# An antibody Fv against an actinomycete OB-fold protein

The target is an OB-fold nucleic acid binding domain-containing protein from Actinomycetota, possibly represented here by just one domain.

Target sequence: MGIRNMVKGLKTPVDELDRQRVQGRFEPHREGRVALSECPLRQKVEVIGEVSRMRVVPRAGCPSLEIVVSDGSGEATAVFHGRRRIKGIGPGQAIALCGVARQSNGRMVFLNPAYTLLA

Starting Fv: VH: QVQLQQSGAELAKPGASVNLSCKASGYTFTDDFMHWVKQRPGQGLEWIGYIQLGFGDISYNQQFKDKATLTADKSSSTAYMQLSRLTYEDSSVYYCARAYLPDPGLADGLAVWGTGTTVTVSS VL: DVLMTQIPLSLPVSLGDQASISCRSSQNLLYPKGNNYLEWYLQKPGQSPKLLIYKGSNRLSGVPDRFSGSGSGTDFTLKISRVEAEDLGVYYCFQTLNEPDTFGSGTKLEIK

Here is the predicted structure of the unmutated complex.
């Protein structure tokens, strides 16, 4: 595991080391999957990465769970309606997403994708 | 092949609501998107939003977020748009449209359009 | 929102002329793997819009080869090498990279 503590102002070098670690984790395992930096929009794809951060965002009285998935080449957010948490999903968890990506304000989003937790 | 049949013309008073329908035929229901587009008389095209047919997830243009409500019925292959609190500015032709390209690399583009539904808001 | 600017707004032609329509995006529409999320539509009078070009330069099956799309990033051009009567109408560019999806204002191709 890379360095997680950024309070001492070393964010940039640690962030690059973490990005390289994540890229190395998933690059050899593309296997018909698409790198996030090259993920086409508005067509069904499968992507793989690890959960880097999570939050719950309220929408019209219901929670939506947002998870950010990174493969070292890029990021995407998976949004799950009606949930505050999903068993087995937390930071560092490897996950495959299958669905259609779209982009809003420069941010790539998968709405309610199918997912598979990976070891 | 794939066709989109839209409901008939609507005449409504200011403040009322109307429901527009768009029935798809000639295809198997998929995870694709049904888009809605507005065109005022003599004006250009405005993108309203889409609904993802499989999950019912929706994206709205912010201009229409409080005006349009998109729904779909997978069992009848029909998408719906409700327009609420109608004003004279809502008088337009409303189109539904979707992609049908079979190649995943060619899955974008609105290749199939309905014939449009004219909504007239008049006192 | 991505602003799409079309020039000219009106393009009078004689049949057989070459026509050229410009579309400029306020944001870069080029995406990895060389995809430009830019489409061209023709709307003939009294009809629904029809897709002509997708991903900046690809003709939809059945579109005559006298139509060609070119450009990348922020600047795109639709050319018609020999205008025919069936080509008259309003042409729209349309971006689908960043929601909300946005149309250009339109270019009316009409007889001089």
């Amino acid at each position: 595991m890379g360095i997680r503590n950024m309070v001492k102002g070393l964010k940039t070098p640690v962030d690059e080391l973490d990005r390289q670690r994540v890229q190395g984790r998933f690059e050899p395992h593309r296997e018909g999957r698409v790198a996030l930096s090259e993920c086409p929009l508005r067509q069904k794809v499968e992507v793989i990465g690890e959960v880097s951060r999570m939050r719950v965002v309220p929408r019209a009285g219901c929670p939506s769970l947002e998870i950010v998935v990174s493969d070292g080449s890029g990021e995407a957010t998976a949004v799950f309606h009606g949930r505050r948490r999903i068993k087995g999903i937390g930071p560092g968890q490897a996950i495959a997403l299958c669905g259609v990506a779209r982009q809003s304000n420069g941010r790539m989003v998968f709405l309610n994708p199918a997912y598979t937790l990976l070891a | 092949q794939v066709q989109l049949q839209q409901s008939g013309a609507e005449l409504a008073k200011p403040g009322a609501s109307v429901n527009l329908s768009c029935k798809a035929s000639g295809y198997t229901f998929t995870d694709d998107f049904m888009h809605w587009v507005k065109q005022r008389p003599g004006q250009g095209l405005e993108w309203i939003g889409y609904i993802q047919l499989g999950f019912g997830d929706i994206s709205y243009n912010q201009q229409f977020k409080d005006k349009a409500t998109l729904t779909a019925d997978k069992s009848s292959s029909t998408a719906y748009m409700q327009l609420s609190r109608l004003t004279y500015e809502d008088s337009s032709v409303y189109y539904c449209a979707r992609a049908y390209l079979p190649d995943p690399g060619l899955a974008d583009g609105l290749a199939v359009w309905g014939t449009g539904t004219t909504v007239t808001v008049s006192s | 929102d991505v602003l799409m600017t079309q020039i000219p707004l009106s393009l009078p032609v004689s049949l057989g002329d070459q026509a050229s329509i410009s579309c400029r995006s306020s944001q870069n529409l080029l995406y990895p793997k060389g995809n430009n999320y830019l489409e061209w539509y023709l709307q003939k009078p009294g009809q629904s819009p029809k897709l002509l070009i997708y991903k900046g330069s690809n003709r939809l099956s059945g579109v005559p080869d006298r139509f060609s799309g070119s450009g990348s990033g922020t600047d795109f051009t639709l050319k018609i090498s020999r205008v025919e009567a069936e080509d008259l109408g309003v042409y729209y560019c349309f971006q689908t990279l960043n929601e909300p999806d946005t149309f250009g204002s339109g270019t009316k191709l009409e007889i001089k």

The site joins the target's Ser37 to Lys44 loop with strands and loops running from Val100 to Asn112. Binder residues always carry a VH or VL label, and numbering is sequential along each chain.

Every structure and outcome here is a computed prediction, untested by experiment. Each step makes one swap in the template, meaning the best design so far.

## CDR-H1 and CDR-L3 along the Val100 to Gly106 stretch

Step 1 swaps VH Phe33, which rests against target Val100, to Asp. The calculation strongly disfavors it, and Phe stays. No reliable pose emerges, plausibly because a small charged group is a poor replacement for a ring covering a nonpolar side chain.

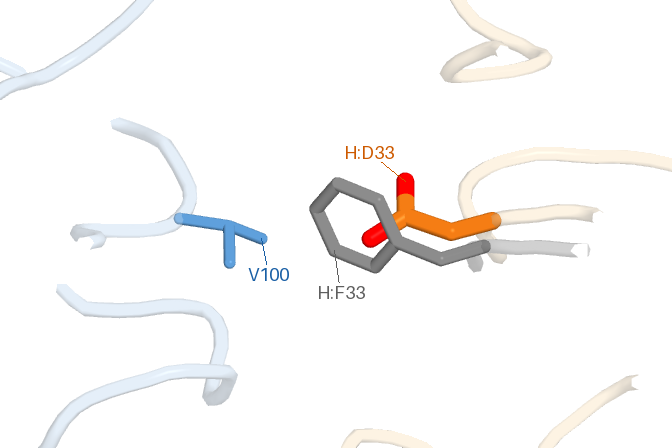
VH Phe33 to Asp beside target Val100, with the old side chain gray, the new one orange and the target blue. Throughout, dashed lines are the polar contacts of just the one model drawn; a bond that most other predictions lack is treated as absent in the text.

Step 2 changes VL Glu99 to Asp. The glutamate lies against target Arg102 in a salt bridge, and its backbone hydrogen-bonds to that of Gln103. The swap is predicted to be harmful and is dropped. The complex cannot be placed with confidence, so the cause is unclear, but keeping the charge appears insufficient.

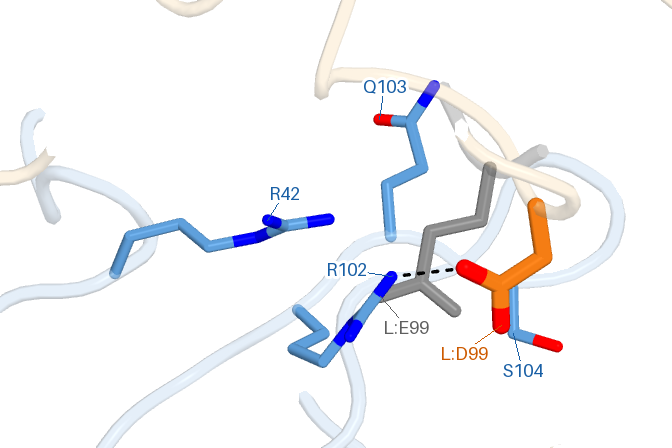
VL Glu99 to Asp, with target Arg42, Arg102, Gln103 and Ser104.

Step 3 takes VL Asn98 to Asp. The asparagine hydrogen-bonds to target Gln103 and the Gly106 backbone. This is predicted to be helpful and enters the template. Asp keeps those bonds, adds one to the Asn105 backbone and nestles against Gln103 and Ser104, although VH Asp57 loses a hydrogen bond to target Asn112. A carboxylate probably suits this loop because it readily accepts hydrogen bonds from backbone NH groups.

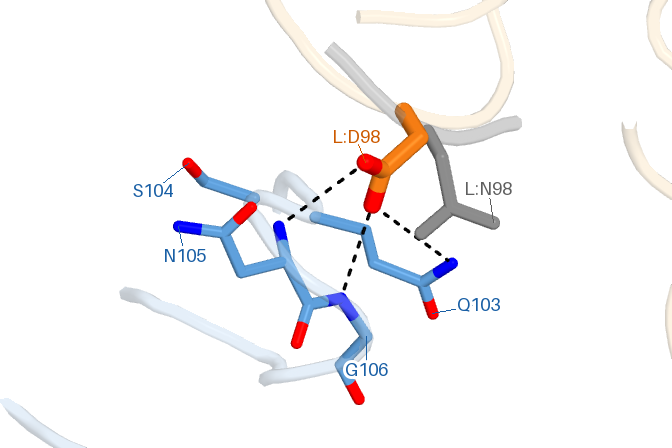
VL Asn98 to Asp, with target Gln103 through Gly106.

## The CDR-H2 rim and the base of CDR-H3

In step 4, VH Phe55, which only grazes target Cys98, Gly99 and Asn112, goes to Ala. The calculation finds this harmless, with no real gain, so the template keeps Phe. Ala makes no lasting contact, suggesting that the ring contributes little here.

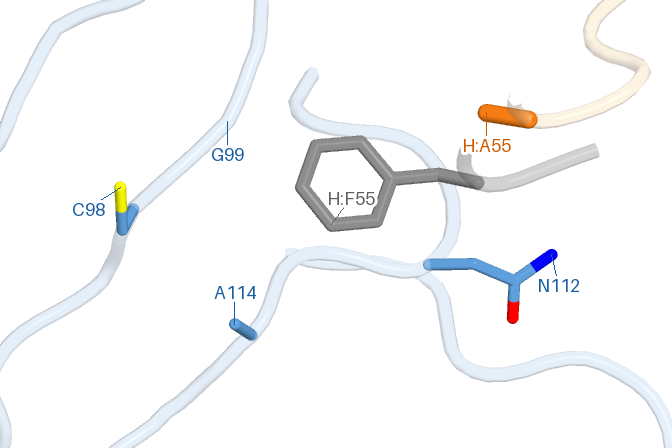
VH Phe55 to Ala, near target Cys98, Gly99 and Asn112.

Step 5 swaps VH Ala99, a CDR-H3 residue with no stable target contact, to Glu. The calculation favors the swap, and it is carried forward. Glu lies against target Arg42 and forms salt bridges with it and Arg102. The pose shifts: VH Phe33 moves from target Val100 to Arg102, VH Tyr50 meets target Leu111, VH Leu101 meets target Val100, and VL Glu99 loses a salt bridge to target Arg42. The likely benefit is an acid placed between arginines from both parts of the site, though the repacking may also count.

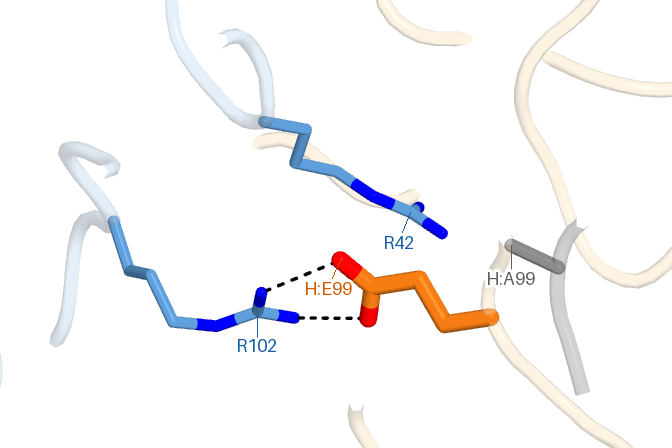
VH Ala99 to Glu, with target Arg42 and Arg102 and the old binder overlaid on the new pose.

## The light chain on the target's loops

Step 6 changes VL Tyr37 to Met in CDR-L1. The tyrosine leans on target Leu41 and hydrogen-bonds to its backbone. The change is disfavored, so Tyr remains. Met scarcely reaches Leu41 and has no hydroxyl to offer the backbone. That loss seems to outweigh gains elsewhere, including a salt bridge from VH Asp31 to target Lys44.

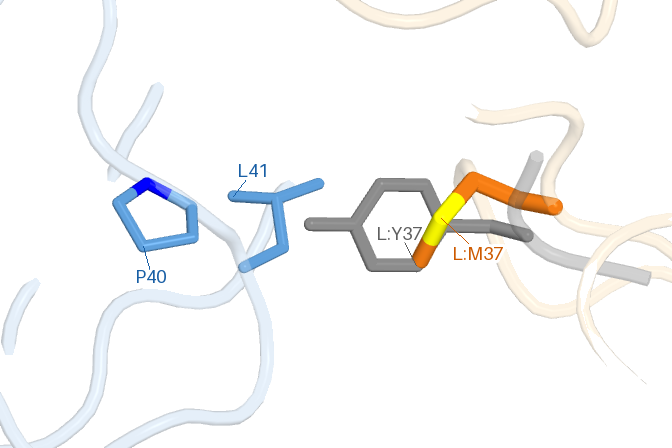
VL Tyr37 to Met, beside target Pro40 and Leu41.

Step 7 takes VL Asp98 to Tyr. The aspartate touches target Ser104 and hydrogen-bonds to Gln103 and the backbone of Asn105 and Gly106. Predicted to be very harmful, the swap is discarded. There is no trustworthy pose to inspect, but a bulky neutral ring probably cannot fit the loop as the compact carboxylate does.

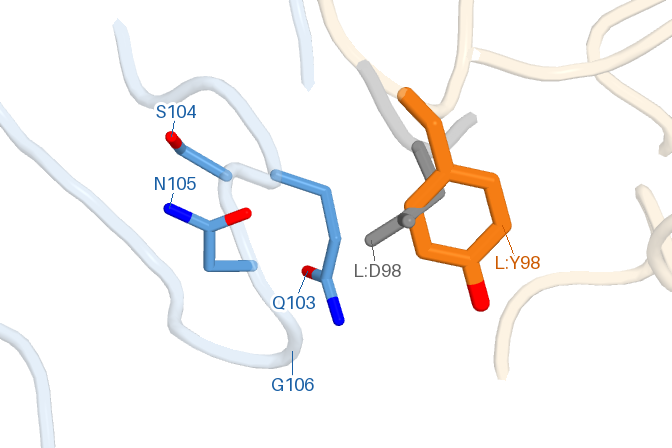
VL Asp98 to Tyr, with target Gln103 through Gly106.

## CDR-H2 near Leu111 and Asn112

Step 8 swaps VH Asp57 to Ala. In the current template, this aspartate sits against target His81 and hydrogen-bonds to it and Asn112. The swap is favored and joins the template. Ala gives up those bonds and settles against target Leu111. Elsewhere, VH Phe33 trades target Leu111 for Val100, VH Phe55 exchanges packing against target Asn112 for a hydrogen bond from its own backbone, and VH Asp31 pairs with target Lys44. A methyl group may suit the leucine's surroundings better than a charge that is costly to strip of water.

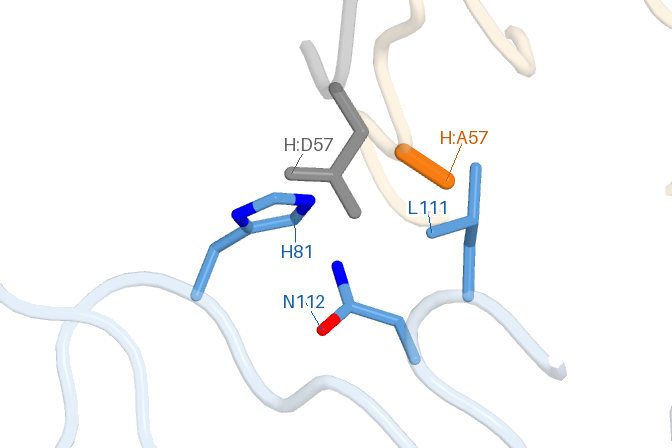
VH Asp57 to Ala, with target His81, Leu111 and Asn112.

Step 9 changes VH Gly54, which has no persistent contact with the target, to Glu. The prediction hardly moves, and Gly is retained. Glu finds no partner either, presumably remaining in solvent.

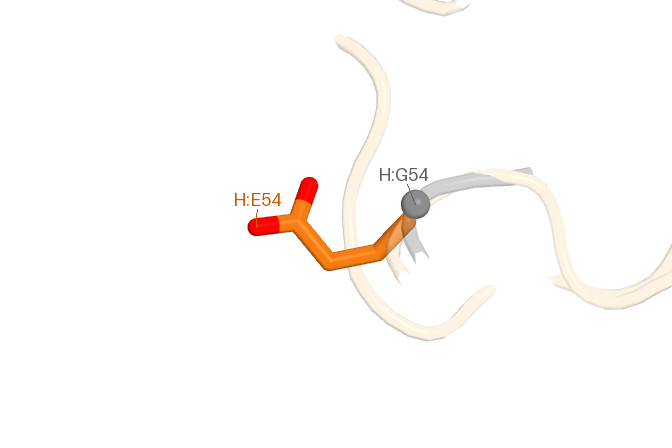
VH Gly54 to Glu, with no target residue close enough to draw.

## Polar contacts of CDR-L3 and CDR-H1

Step 10 swaps VL Asp98 to Ser. The aspartate still fits against target Gln103 and Ser104, bonding to Gln103 and the Asn105 and Gly106 backbone. The calculation disfavors Ser, and Asp stays. Ser merely brushes Gln103 and Asn105. Since Asn, Tyr and Ser all fall behind Asp, the loop seems to call for both its size and its charge.

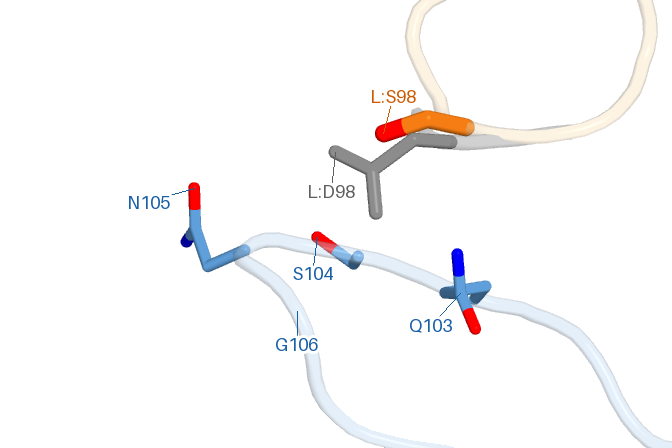
VL Asp98 to Ser, with target Gln103 through Gly106.

In step 11, VH Asp31, which touches target Lys44 and forms a salt bridge with it, goes to Gln. The predicted effect is neutral, leaving the template unchanged. Gln hydrogen-bonds instead to the backbone of target Cys98 and Asn112. Among other adjustments, VH Tyr50 and VH Gln52 gain hydrogen bonds while VH Phe55 loses its own. The gains and losses appear to cancel.

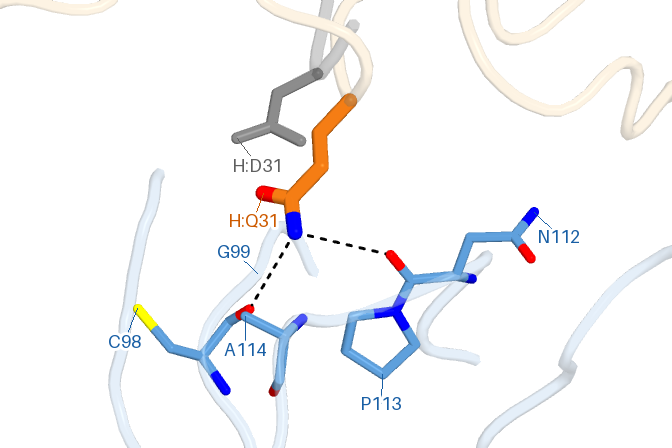
VH Asp31 to Gln, near target Cys98, Gly99 and Asn112, with the old binder overlaid on the new pose.

## Around Arg42 and Arg102

Step 12 takes VL Thr96, which lies against target Arg42 and hydrogen-bonds to it, to Asp. This is predicted to be harmless but no improvement, and it is not adopted. Asp still touches Arg42, bonding through its own backbone, and VL Lys33 gains a salt bridge to target Glu38. The new acid forms no salt bridge, perhaps because other acids already serve that arginine.

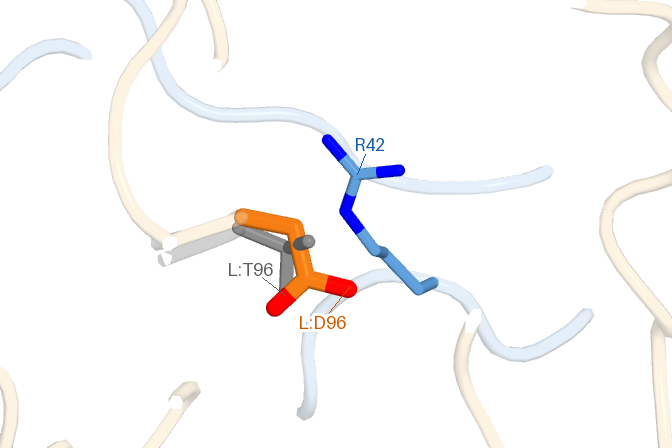
VL Thr96 to Asp, beside target Arg42.

Step 13 changes VH Tyr50 to Gln in CDR-H2. The ring spans target Arg102 and Leu111. The swap comes out as harmful in the calculation and is set aside. Gln holds on to Arg102 but loses Leu111, suggesting that it takes a broad side chain to cover both.

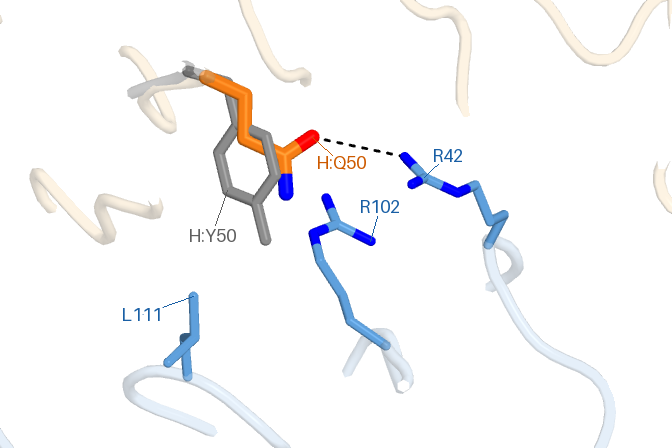
VH Tyr50 to Gln, with target Arg42, Arg102 and Leu111.

Step 14 repeats VL Glu99 to Asp on the current template, where the glutamate touches target Ser104 and pairs backbone to backbone with Gln103. The calculation again disfavors it, and Glu stays. Asp preserves those contacts, and VH Tyr50 even gains a hydrogen bond to target Arg102, so the contacts do not explain the result.

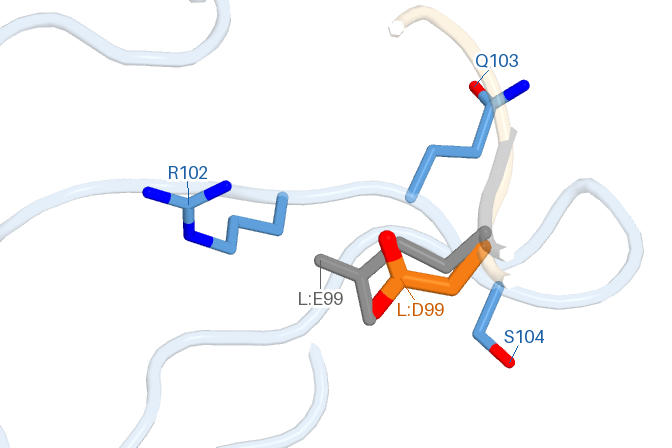
VL Glu99 to Asp, with target Arg102, Gln103 and Ser104.

## The whole interface

The best design carries VL Asn98 to Asp, VH Ala99 to Glu and VH Asp57 to Ala. The calculation strongly favors it over the start, with moderate confidence in the predicted interface.

Final Fv: VH: QVQLQQSGAELAKPGASVNLSCKASGYTFTDDFMHWVKQRPGQGLEWIGYIQLGFGAISYNQQFKDKATLTADKSSSTAYMQLSRLTYEDSSVYYCAREYLPDPGLADGLAVWGTGTTVTVSS VL: DVLMTQIPLSLPVSLGDQASISCRSSQNLLYPKGNNYLEWYLQKPGQSPKLLIYKGSNRLSGVPDRFSGSGSGTDFTLKISRVEAEDLGVYYCFQTLDEPDTFGSGTKLEIK

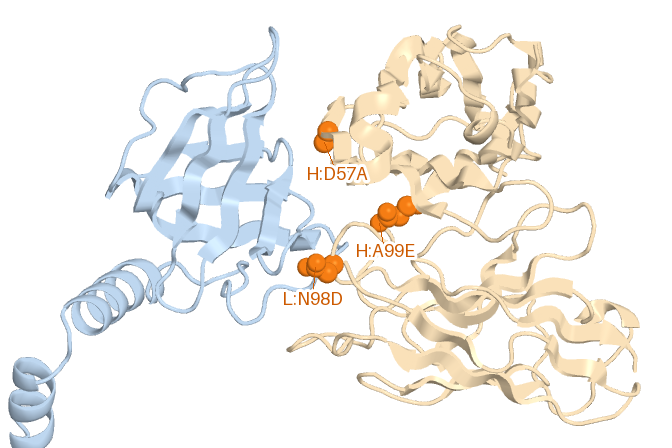
The final complex, with the target pale blue, the binder pale orange and side chains that differ from the start as orange spheres.

The predictions favor precisely placed acids: Glu at VH 99 between target Arg42 and Arg102, and Asp at VL 98 against the target's Gln103 to Gly106 segment. They also favor aromatic rings at VH 33 and VH 50 over target Val100, Arg102 and Leu111, and Tyr at VL 37 on target Leu41. Small, nonpolar Ala is preferred to Asp at VH 57.

The swaps to avoid, by the same predictions, are trading those rings for the nonaromatic side chains tried, putting Tyr or Ser at VL 98, and shortening VL Glu99. The swaps tried at VH 31, VH 54, VH 55 and VL 96 make little computed difference, so extra negative charge seems to pay only where it has a well-placed partner.